Tuning an antibody against a calcium-mediated lectin domain

The starting design is an antibody Fv that sits across several strands and loops of a calcium-mediated lectin domain-containing protein from Ophiocordycipitaceae. All three VH binding loops meet the target, along with the first and third loops of VL. The structures and outcomes described here are computed predictions, not measurements.

The target sequence, which may be one domain of the protein: MPAKVHISANKAIISGASGNFRSATIKANADVLQLVTIRVDETDFRFTGMGEADKIIGSTQLPDSFDKIEVTSEFVDGQKARPSVELRNMGFSSLGAGGKLVIVAENGDDESFDDTIIEFHA

The starting design: VH: QVQLVQSGAELKKPGSSVKVSCKASGYNFDYLILNWVKQAPGQGLEWIGRILGLNGDTHYNQDFKDKATLTVDKSTNTAYMELSSLRSEDTAVYYCARRLVSGLTDWGQGTLVTVSS VL: DIQMTQSPSTLSASVGDRVTITCKASENVKKKLSWYQQKPGKAPKLLIYGASNLETGVPSRFSGSGSGTDFTLTISSLQPDDFATYYCGQHYKFRWTFGQGTKVEVK

A model of the two together, with the target as the first chain:
């Protein structure tokens, strides 16, 4: 019954997670604007920001019930959003009480894989 | 088509304050990362801080945290830098500059602030 | 803060010369280094970014190299328009610091 994460390019699809997560927190470690879209079924939550030391750029409460979450990660260069080079699933730390799922993104500049951090909390 | 246009030169007395403007044209202001840079006469470049057009979030050089206050007005697409408690060492040209992935790509023309008794 | 040291502070050169300016960082800044040109009374202009990438519209006689702590700006054949002051600037760890500048002047 654990959530399943499928990553393709700058997107992550999370399924089987209804009732497992109550909130999401978005953090940044970049000196350019990071853009995150979290689509919960048909509803989009959008976050924009930048900063250092895991700067929180947004958070949201999740509905009690949903079928899937789609995460899209981008960054701004000029007037346009550009896809992050790669997302990684950093794994689940215990999805029971107190567990979280962490997805990270890389813009391609230093391979730190922390330019954007998306945390889903139980 | 895109440009940053700064307010004109200022002559100020010690102890006063000054507010320099930087109007952004042709940008998506919510995507604007605006940096401020000081250049004292005959000197190099010194970063003051940056502000986001999106929400006014700021990050300052520690050396300027008690000197400069950065703000934005989204209704006029204008950023401001206020320098407080002016002293002679604040005499400089002040630039606003747009941050892109490549660096500080677009610069305003500069604003000379002269502090003299 | 990461200190940026440029060499030389002043350089006398003639049109046609190969000009080399160096910039040393006090810590590893990876490739997060840019080079700027400034003429008197003008704002700085970005030339090179990411240590070695030429900004759009910049002549190909300009080039950059380096990574980590040691960086070089090269002008392969100096032109009259290239007499100016050059700055390196780093933006690793979300703060900008600049070298003190190198003035390239007529010999």
């Amino acid at each position: 019954m654990p959530a399943k994460v499928h990553i393709s390019a700058n997107k992550a699809i999370i399924s089987g997670a209804s009732g497992n997560f109550r909130s999401a927190t978005i953090k940044a470690n970049a000196d350019v604007l990071q853009l995150v879209t979290i689509r919960v079924d048909e509803t989009d939550f959008r976050f924009t920001g930048m900063g250092e030391a895991d700067k929180i750029i947004g958070s949201t409460q999740l509905p009690d019930s949903f079928d899937k979450i789609e995460v899209t990660s981008e960054f701004v260069d000029g007037q346009k959003a550009r896809p992050s080079v790669e997302l990684r699933n950093m794994g689940f730390s215990s999805l029971g009480a107190g567990g979280k799922l962490v997805i990270v993104a890389e813009n391609g500049d230093d391979e730190s894989f922390d330019d954007t951090i998306i945390e889903f909390h139980a | 088509q895109v440009q940053l246009v700064q307010s004109g030169a200022e002559l100020k007395k010690p102890g006063s304050s000054v507010k320099v403007s930087c109007k952004a044209s042709g940008y998506n202001f919510d995507y604007l990362i605006l940096n401020w840079v000081k250049q004292a006469p005959g000197q190099g470049l010194e970063w003051i801080g940056r502000i986001l057009g999106l929400n006014g979030d700021t990050h300052y050089n520690q050396d300027f945290k008690d000197k400069a206050t950065l703000t934005v007005d989204k209704s006029t697409n204008t950023a401001y830098m206020e320098l407080s408690s002016l002293r002679s060492e604040d005499t400089a040209v002040y630039y606003c500059a747009r941050r892109l992935v490549s660096g500080l790509t677009d610069w305003g023309q500069g604003t000379l602030v002269t502090v003299s008794s | 803060d990461i200190q940026m040291t440029q060499s030389p502070s002043t350089l006398s050169a003639s049109v046609g010369d190969r000009v080399t300016i160096t910039c040393k960082a006090s810590e590893n800044v990876k490739k997060k280094l840019s080079w700027y040109q400034q003429k008197p009374g003008k704002a700085p202009k970005l030339l090179i970014y990411g240590a070695s990438n030429l900004e759009t519209g910049v002549p190909s006689r300009f080039s950059g190299s380096g990574s980590g702590t040691d960086f070089t700006l090269t002008i392969s054949s100096l032109q009259p328009d290239d007499f100016a002051t050059y700055y390196c600037g780093q933006h690793y760890k979300f703060r900008w610091t600049f070298g003190q500048g190198t003035k390239v002047e007529v010999k």

Numbering is sequential along each chain and follows no antibody scheme. VH Ile33, Leu52 and Val101 together cover a hydrophobic patch made of target Val32, Leu33, Met50 and Phe75, while CDR-H1 lies along target Gln79. Charged pairs surround this patch: VH Arg99 with target Asp31, VH Asp57 with target Lys55, and VL Lys32 with target Asp109 and Asp110. Each mutant is built on the running best and compared with it, beginning with this design.

The first mutant combines VH Asn28Ile and VH Leu100Tyr. Asn28 makes a backbone hydrogen bond to target Gln79, and Leu100, in CDR-H3, rests against target Gly78. The bottom line on this pair is far poorer predicted binding, so it is dropped. The mutant cannot be placed on the target with confidence, which leaves no contacts to show which mutation is responsible.

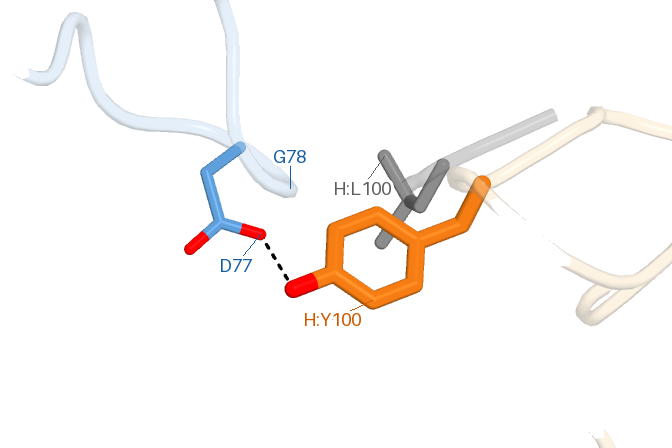
VH Leu100Tyr beside target Asp77 and Gly78, with the old side chain in gray, the new one in orange and the target residues in blue. These views use one predicted model apiece and draw its polar contacts as dashes; the text follows the consensus of the predictions, so the two can differ.

Next come VH Gly26Gln and VL His91Arg. The glycine backbone hydrogen bonds to target Gln79, and the histidine, in CDR-L3, to target Asp31. This variant is predicted to bind less strongly and is set aside. Gln26 only grazes Gln79, while Arg91 forms a salt bridge with Asp31. The lost hydrogen bond or the bulkier arginine could be the cost, and a new charge pair evidently guarantees nothing.

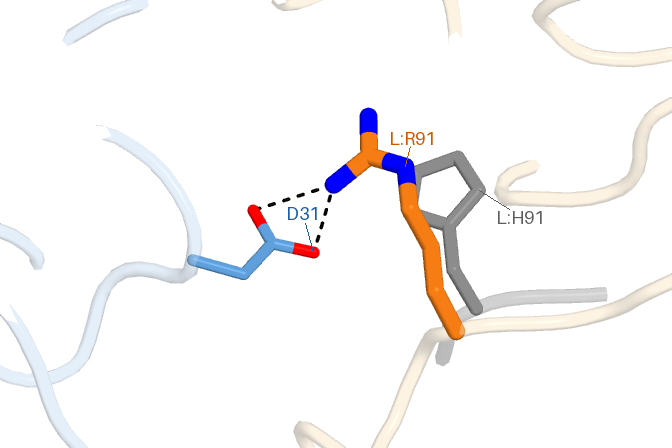
VL His91Arg beside target Asp31.

VH Gly26Thr changes the same CDR-H1 glycine, with its backbone bond to target Gln79, on its own. Here predicted binding holds, and the starting design stays. Threonine also hydrogen bonds to Gln79, and the backbone of VH Tyr27 gains a bond to it, but VH Leu52 loses touch with target Leu33. These changes may cancel out.

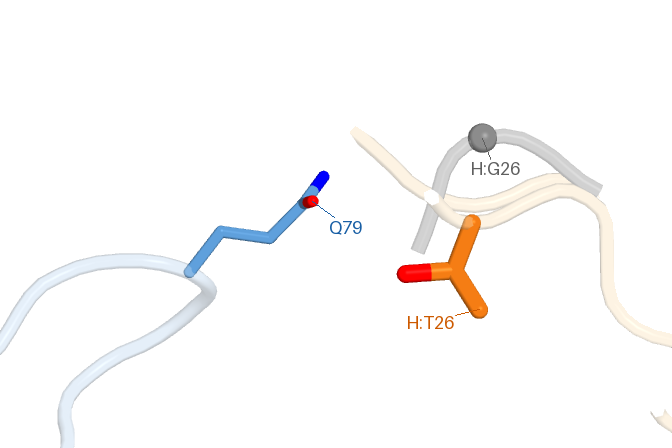
VH Gly26Thr beside target Gln79.

The next mutant pairs VH Tyr31Trp with VL Phe94Glu. Tyr31, in CDR-H1, lies against target Val76 and Gln79, and Phe94, in CDR-L3, covers target Asn29, Ala30, Asp31 and Glu52. The predicted affinity exceeds that of the running best, and both mutations are carried forward.

Trp31 keeps the tyrosine's partners and adds target Leu33, Lys80 and Ala81, whereas Glu94 retains only Asp31. Elsewhere, VL Lys93 meets target Glu52 and VH Asn28 loses its bond to Gln79. The larger indole ring plausibly helps by spanning two stretches of the target, though this mutant alone cannot divide the credit.

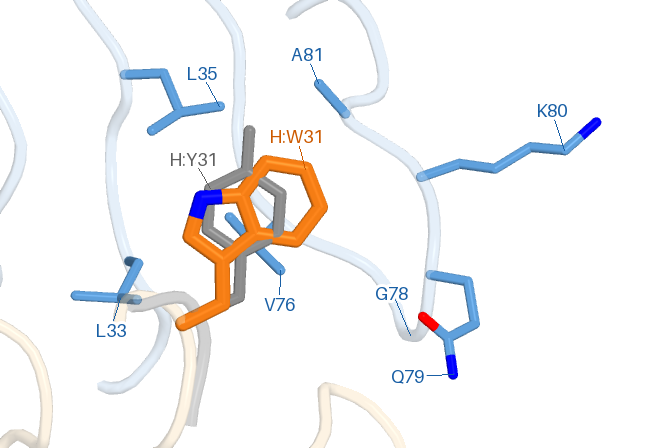
VH Tyr31Trp among target Leu33, Leu35, Val76, Gln79, Lys80 and Ala81.

VH Val101Ile adds one carbon to a CDR-H3 residue touching target Val32, Phe75 and Asp77. The upshot is essentially unchanged predicted binding, so valine stays. Isoleucine keeps Val32 and Phe75 but gives up Asp77, and VL Lys93 slips from target Glu52. Preserving the hydrophobic contacts may be enough here.

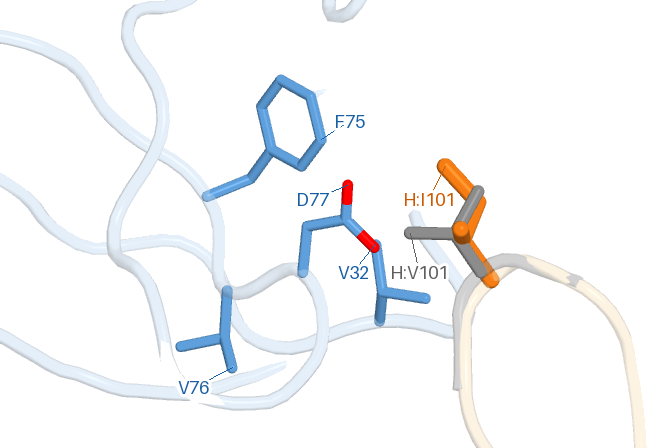
VH Val101Ile beside target Val32, Phe75, Val76 and Asp77.

VH Leu100Asp puts a short acidic side chain in place of the leucine resting on target Gly78. This variant is expected to bind more strongly and becomes the running best. Asp100 hydrogen bonds to the backbone of Gly78. Glycine leaves its backbone accessible, so a polar partner may suit it better than a greasy one. That apparently outweighs both the nearby negative charge of target Asp77 and a lost contact between VH Val101 and target Val32.

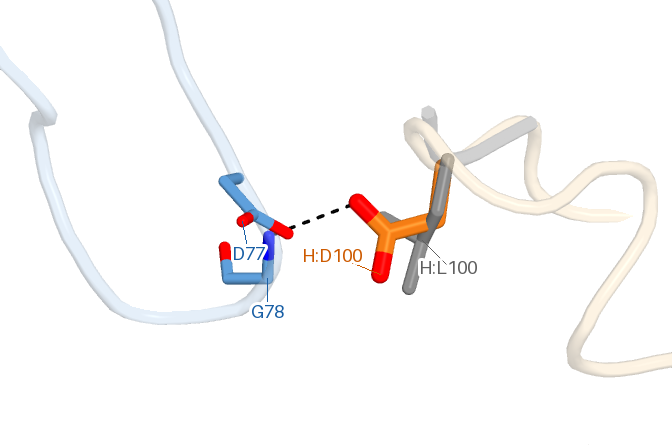
VH Leu100Asp beside target Asp77 and Gly78.

VL Glu55Gln removes a charge from a CDR-L2 position with no lasting target contact. As for the consequences, computed binding holds level, and the mutation is not kept. Glutamine does not engage the target either, which probably explains the indifference.

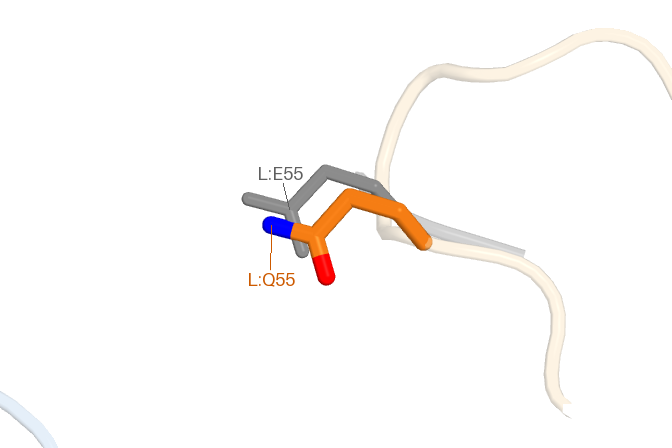
VL Glu55Gln, with no target residue near enough to draw.

VH Trp31Gly arrives together with VL Lys93Tyr. The tryptophan spreads over target Leu33, Val76, Gln79, Lys80 and Ala81, while the CDR-L3 lysine just brushes target Glu52. The modelled affinity trails that of the running best by a wide margin, and both are discarded. Gly31 is left with a faint touch on Leu33, although Tyr93 settles against target Glu52 and Ala53. Losing the broad indole surface is the likeliest cause, but the tyrosine is not tested separately.

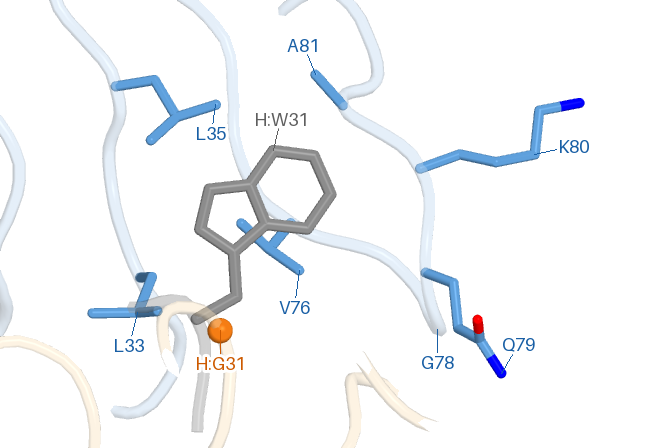
VH Trp31Gly among target Leu33, Leu35, Val76, Gln79, Lys80 and Ala81.

The following mutant carries VH Leu52Tyr, Leu54Ser and Arg99Pro. In CDR-H2, Leu52 contacts target Leu33 and Met50 and Leu54 contacts target Thr48, while Arg99 in CDR-H3 pairs with target Asp31. The bottom line is much poorer predicted binding, and none is kept. No reliable bound arrangement emerges, so contacts cannot explain the result. On chemical grounds, proline cannot make the salt bridge and may distort its loop, and the other two mutations could spoil the hydrophobic fit.

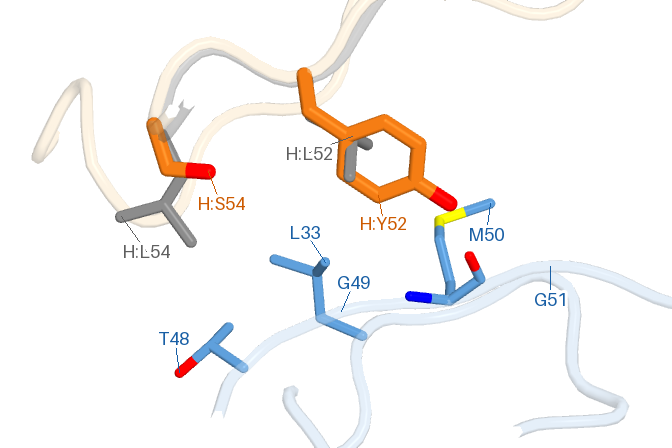
VH Leu52Tyr and Leu54Ser, laid onto the earlier design's pose, near target Leu33, Thr48 and Met50.

VL Glu94Phe restores the original residue where glutamate touches only target Asp31. This variant is predicted to bind about as strongly, so glutamate remains. The ring reaches target Asn29, Ala30, Asp31, Gly51 and Glu52, yet the extra contact brings no clear benefit. This suggests that VH Trp31 supplied the earlier gain when the two positions changed together.

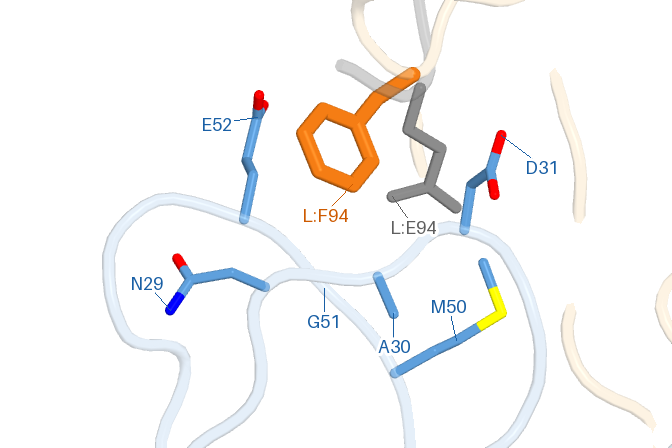
VL Glu94Phe beside target Asn29, Ala30, Asp31, Gly51 and Glu52.

Next, VH Arg99Lys is combined with VL Ala51Ile and VL Glu55Gln. Arg99 makes its salt bridge to target Asp31, and neither CDR-L2 residue has a steady target partner. With this trio, predicted binding improves, and all three join the running best.

Lys99 keeps the salt bridge and adds a hydrogen bond to the backbone of Asp31, while VL Glu94 eases away from that residue. Ile51 and Gln55 remain off the interface. Since Glu55Gln alone made little difference, the lysine's double grip is an attractive explanation, but an indirect effect of Ile51 cannot be excluded.

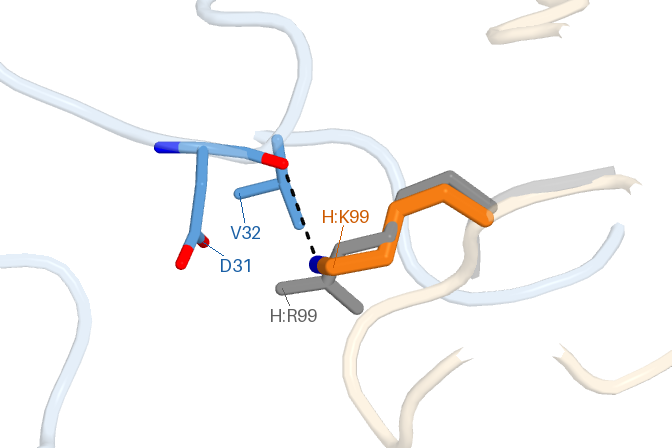
VH Arg99Lys beside target Asp31 and Val32.

VL Glu94Leu replaces a glutamate that now only skims target Asp31, Met50, Gly51 and Glu52. The computed affinity roughly equals that of the running best, which stays as it is. Leucine sits more snugly against Asp31, Gly51 and Glu52, but as with phenylalanine, covering this largely polar surface seems to earn little.

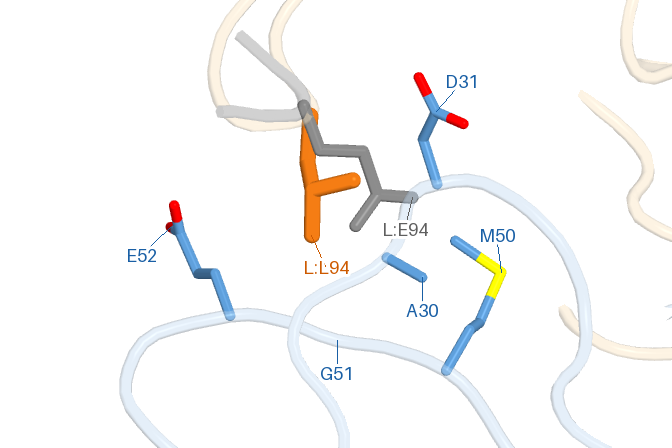
VL Glu94Leu beside target Asp31, Met50, Gly51 and Glu52.

Another mutant brings together VH Tyr27Trp, Arg50Met and Val101Phe. Tyr27 leans on target Gly78 and Gln79 and hydrogen bonds to the Gly78 backbone. Arg50 grazes target Met50 and Gly51, and Val101 touches target Val32, Phe75 and Asp77. The net result is poorer predicted binding, and the set is dropped.

VH Met50 meets target Met50, and Phe101 extends its reach to target Asp109. However, Trp27 lacks the tyrosine's hydrogen bond, and those from VH Gly26 to Gln79 and VH Asp100 to Gly78 also vanish. The larger rings may shift the antibody enough to trade precise polar bonds for less useful surface contact, though no single mutation can be blamed.

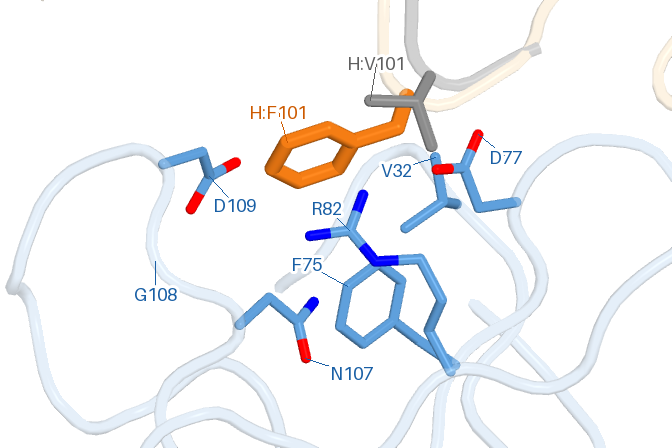
VH Val101Phe among target Val32, Phe75, Asp77 and Asp109.

VH Ile33Val trims a CDR-H1 residue lying on target Val32, Leu33 and Met50. This variant is expected to bind about as strongly, and isoleucine stays. Valine loses Val32 but holds the other two. New contacts from VH Arg50 to target Met50 and from VL His91 to target Asp31 may make up the difference.

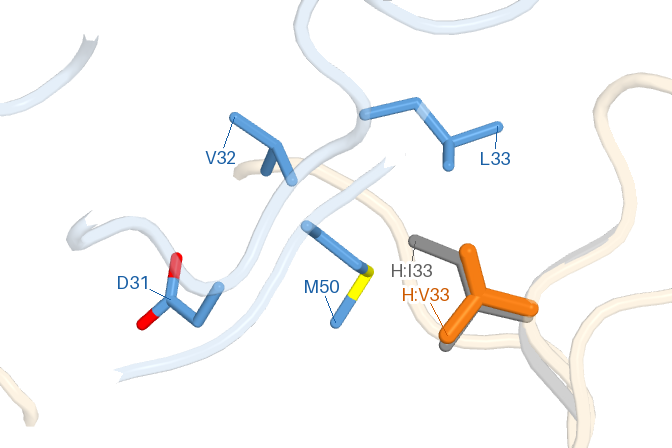
VH Ile33Val beside target Asp31, Val32, Leu33 and Met50.

The best design overall carries VH Tyr31Trp, Arg99Lys and Leu100Asp, plus VL Ala51Ile, Glu55Gln and Phe94Glu. It is predicted to bind far better than the starting design, and its interface is modelled with confidence.

Its sequence: VH: QVQLVQSGAELKKPGSSVKVSCKASGYNFDWLILNWVKQAPGQGLEWIGRILGLNGDTHYNQDFKDKATLTVDKSTNTAYMELSSLRSEDTAVYYCARKDVSGLTDWGQGTLVTVSS VL: DIQMTQSPSTLSASVGDRVTITCKASENVKKKLSWYQQKPGKAPKLLIYGISNLQTGVPSRFSGSGSGTDFTLTISSLQPDDFATYYCGQHYKERWTFGQGTKVEVK

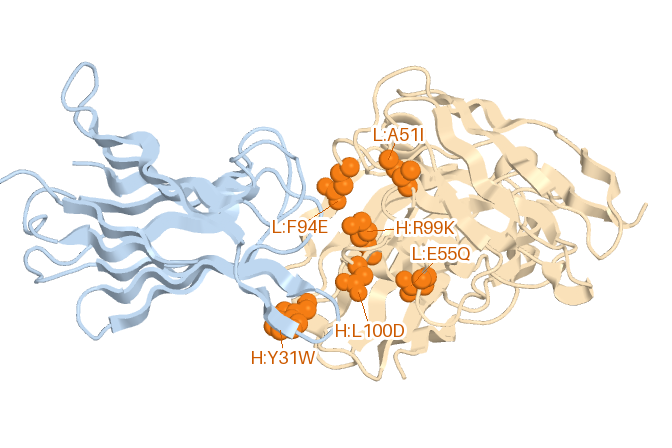
The whole final complex, with the target in pale blue, the antibody in pale orange and the side chains that differ from the start as orange spheres.

For this target, the predictions favor a large aromatic at VH 31, reaching from target Leu33 to Val76 and Ala81, and a short hydrogen bond acceptor such as aspartate at VH 100, facing target Gly78. They also favor keeping a positive charge at VH 99, lysine in the best design, to engage target Asp31 alongside VL Lys32 and His91. Moderately sized aliphatic residues at VH 33, 52 and 101 cover the hydrophobic patch, with valine and isoleucine about equal at 33 and 101. VL 94 accepts acidic, aliphatic or aromatic side chains.

The warnings come from combined mutations and are less certain. The predictions disfavor combinations that strip the ring from VH 31, put proline at VH 99 while replacing the CDR-H2 leucines, or add bulk at the expense of hydrogen bonds to target Gly78 and Gln79.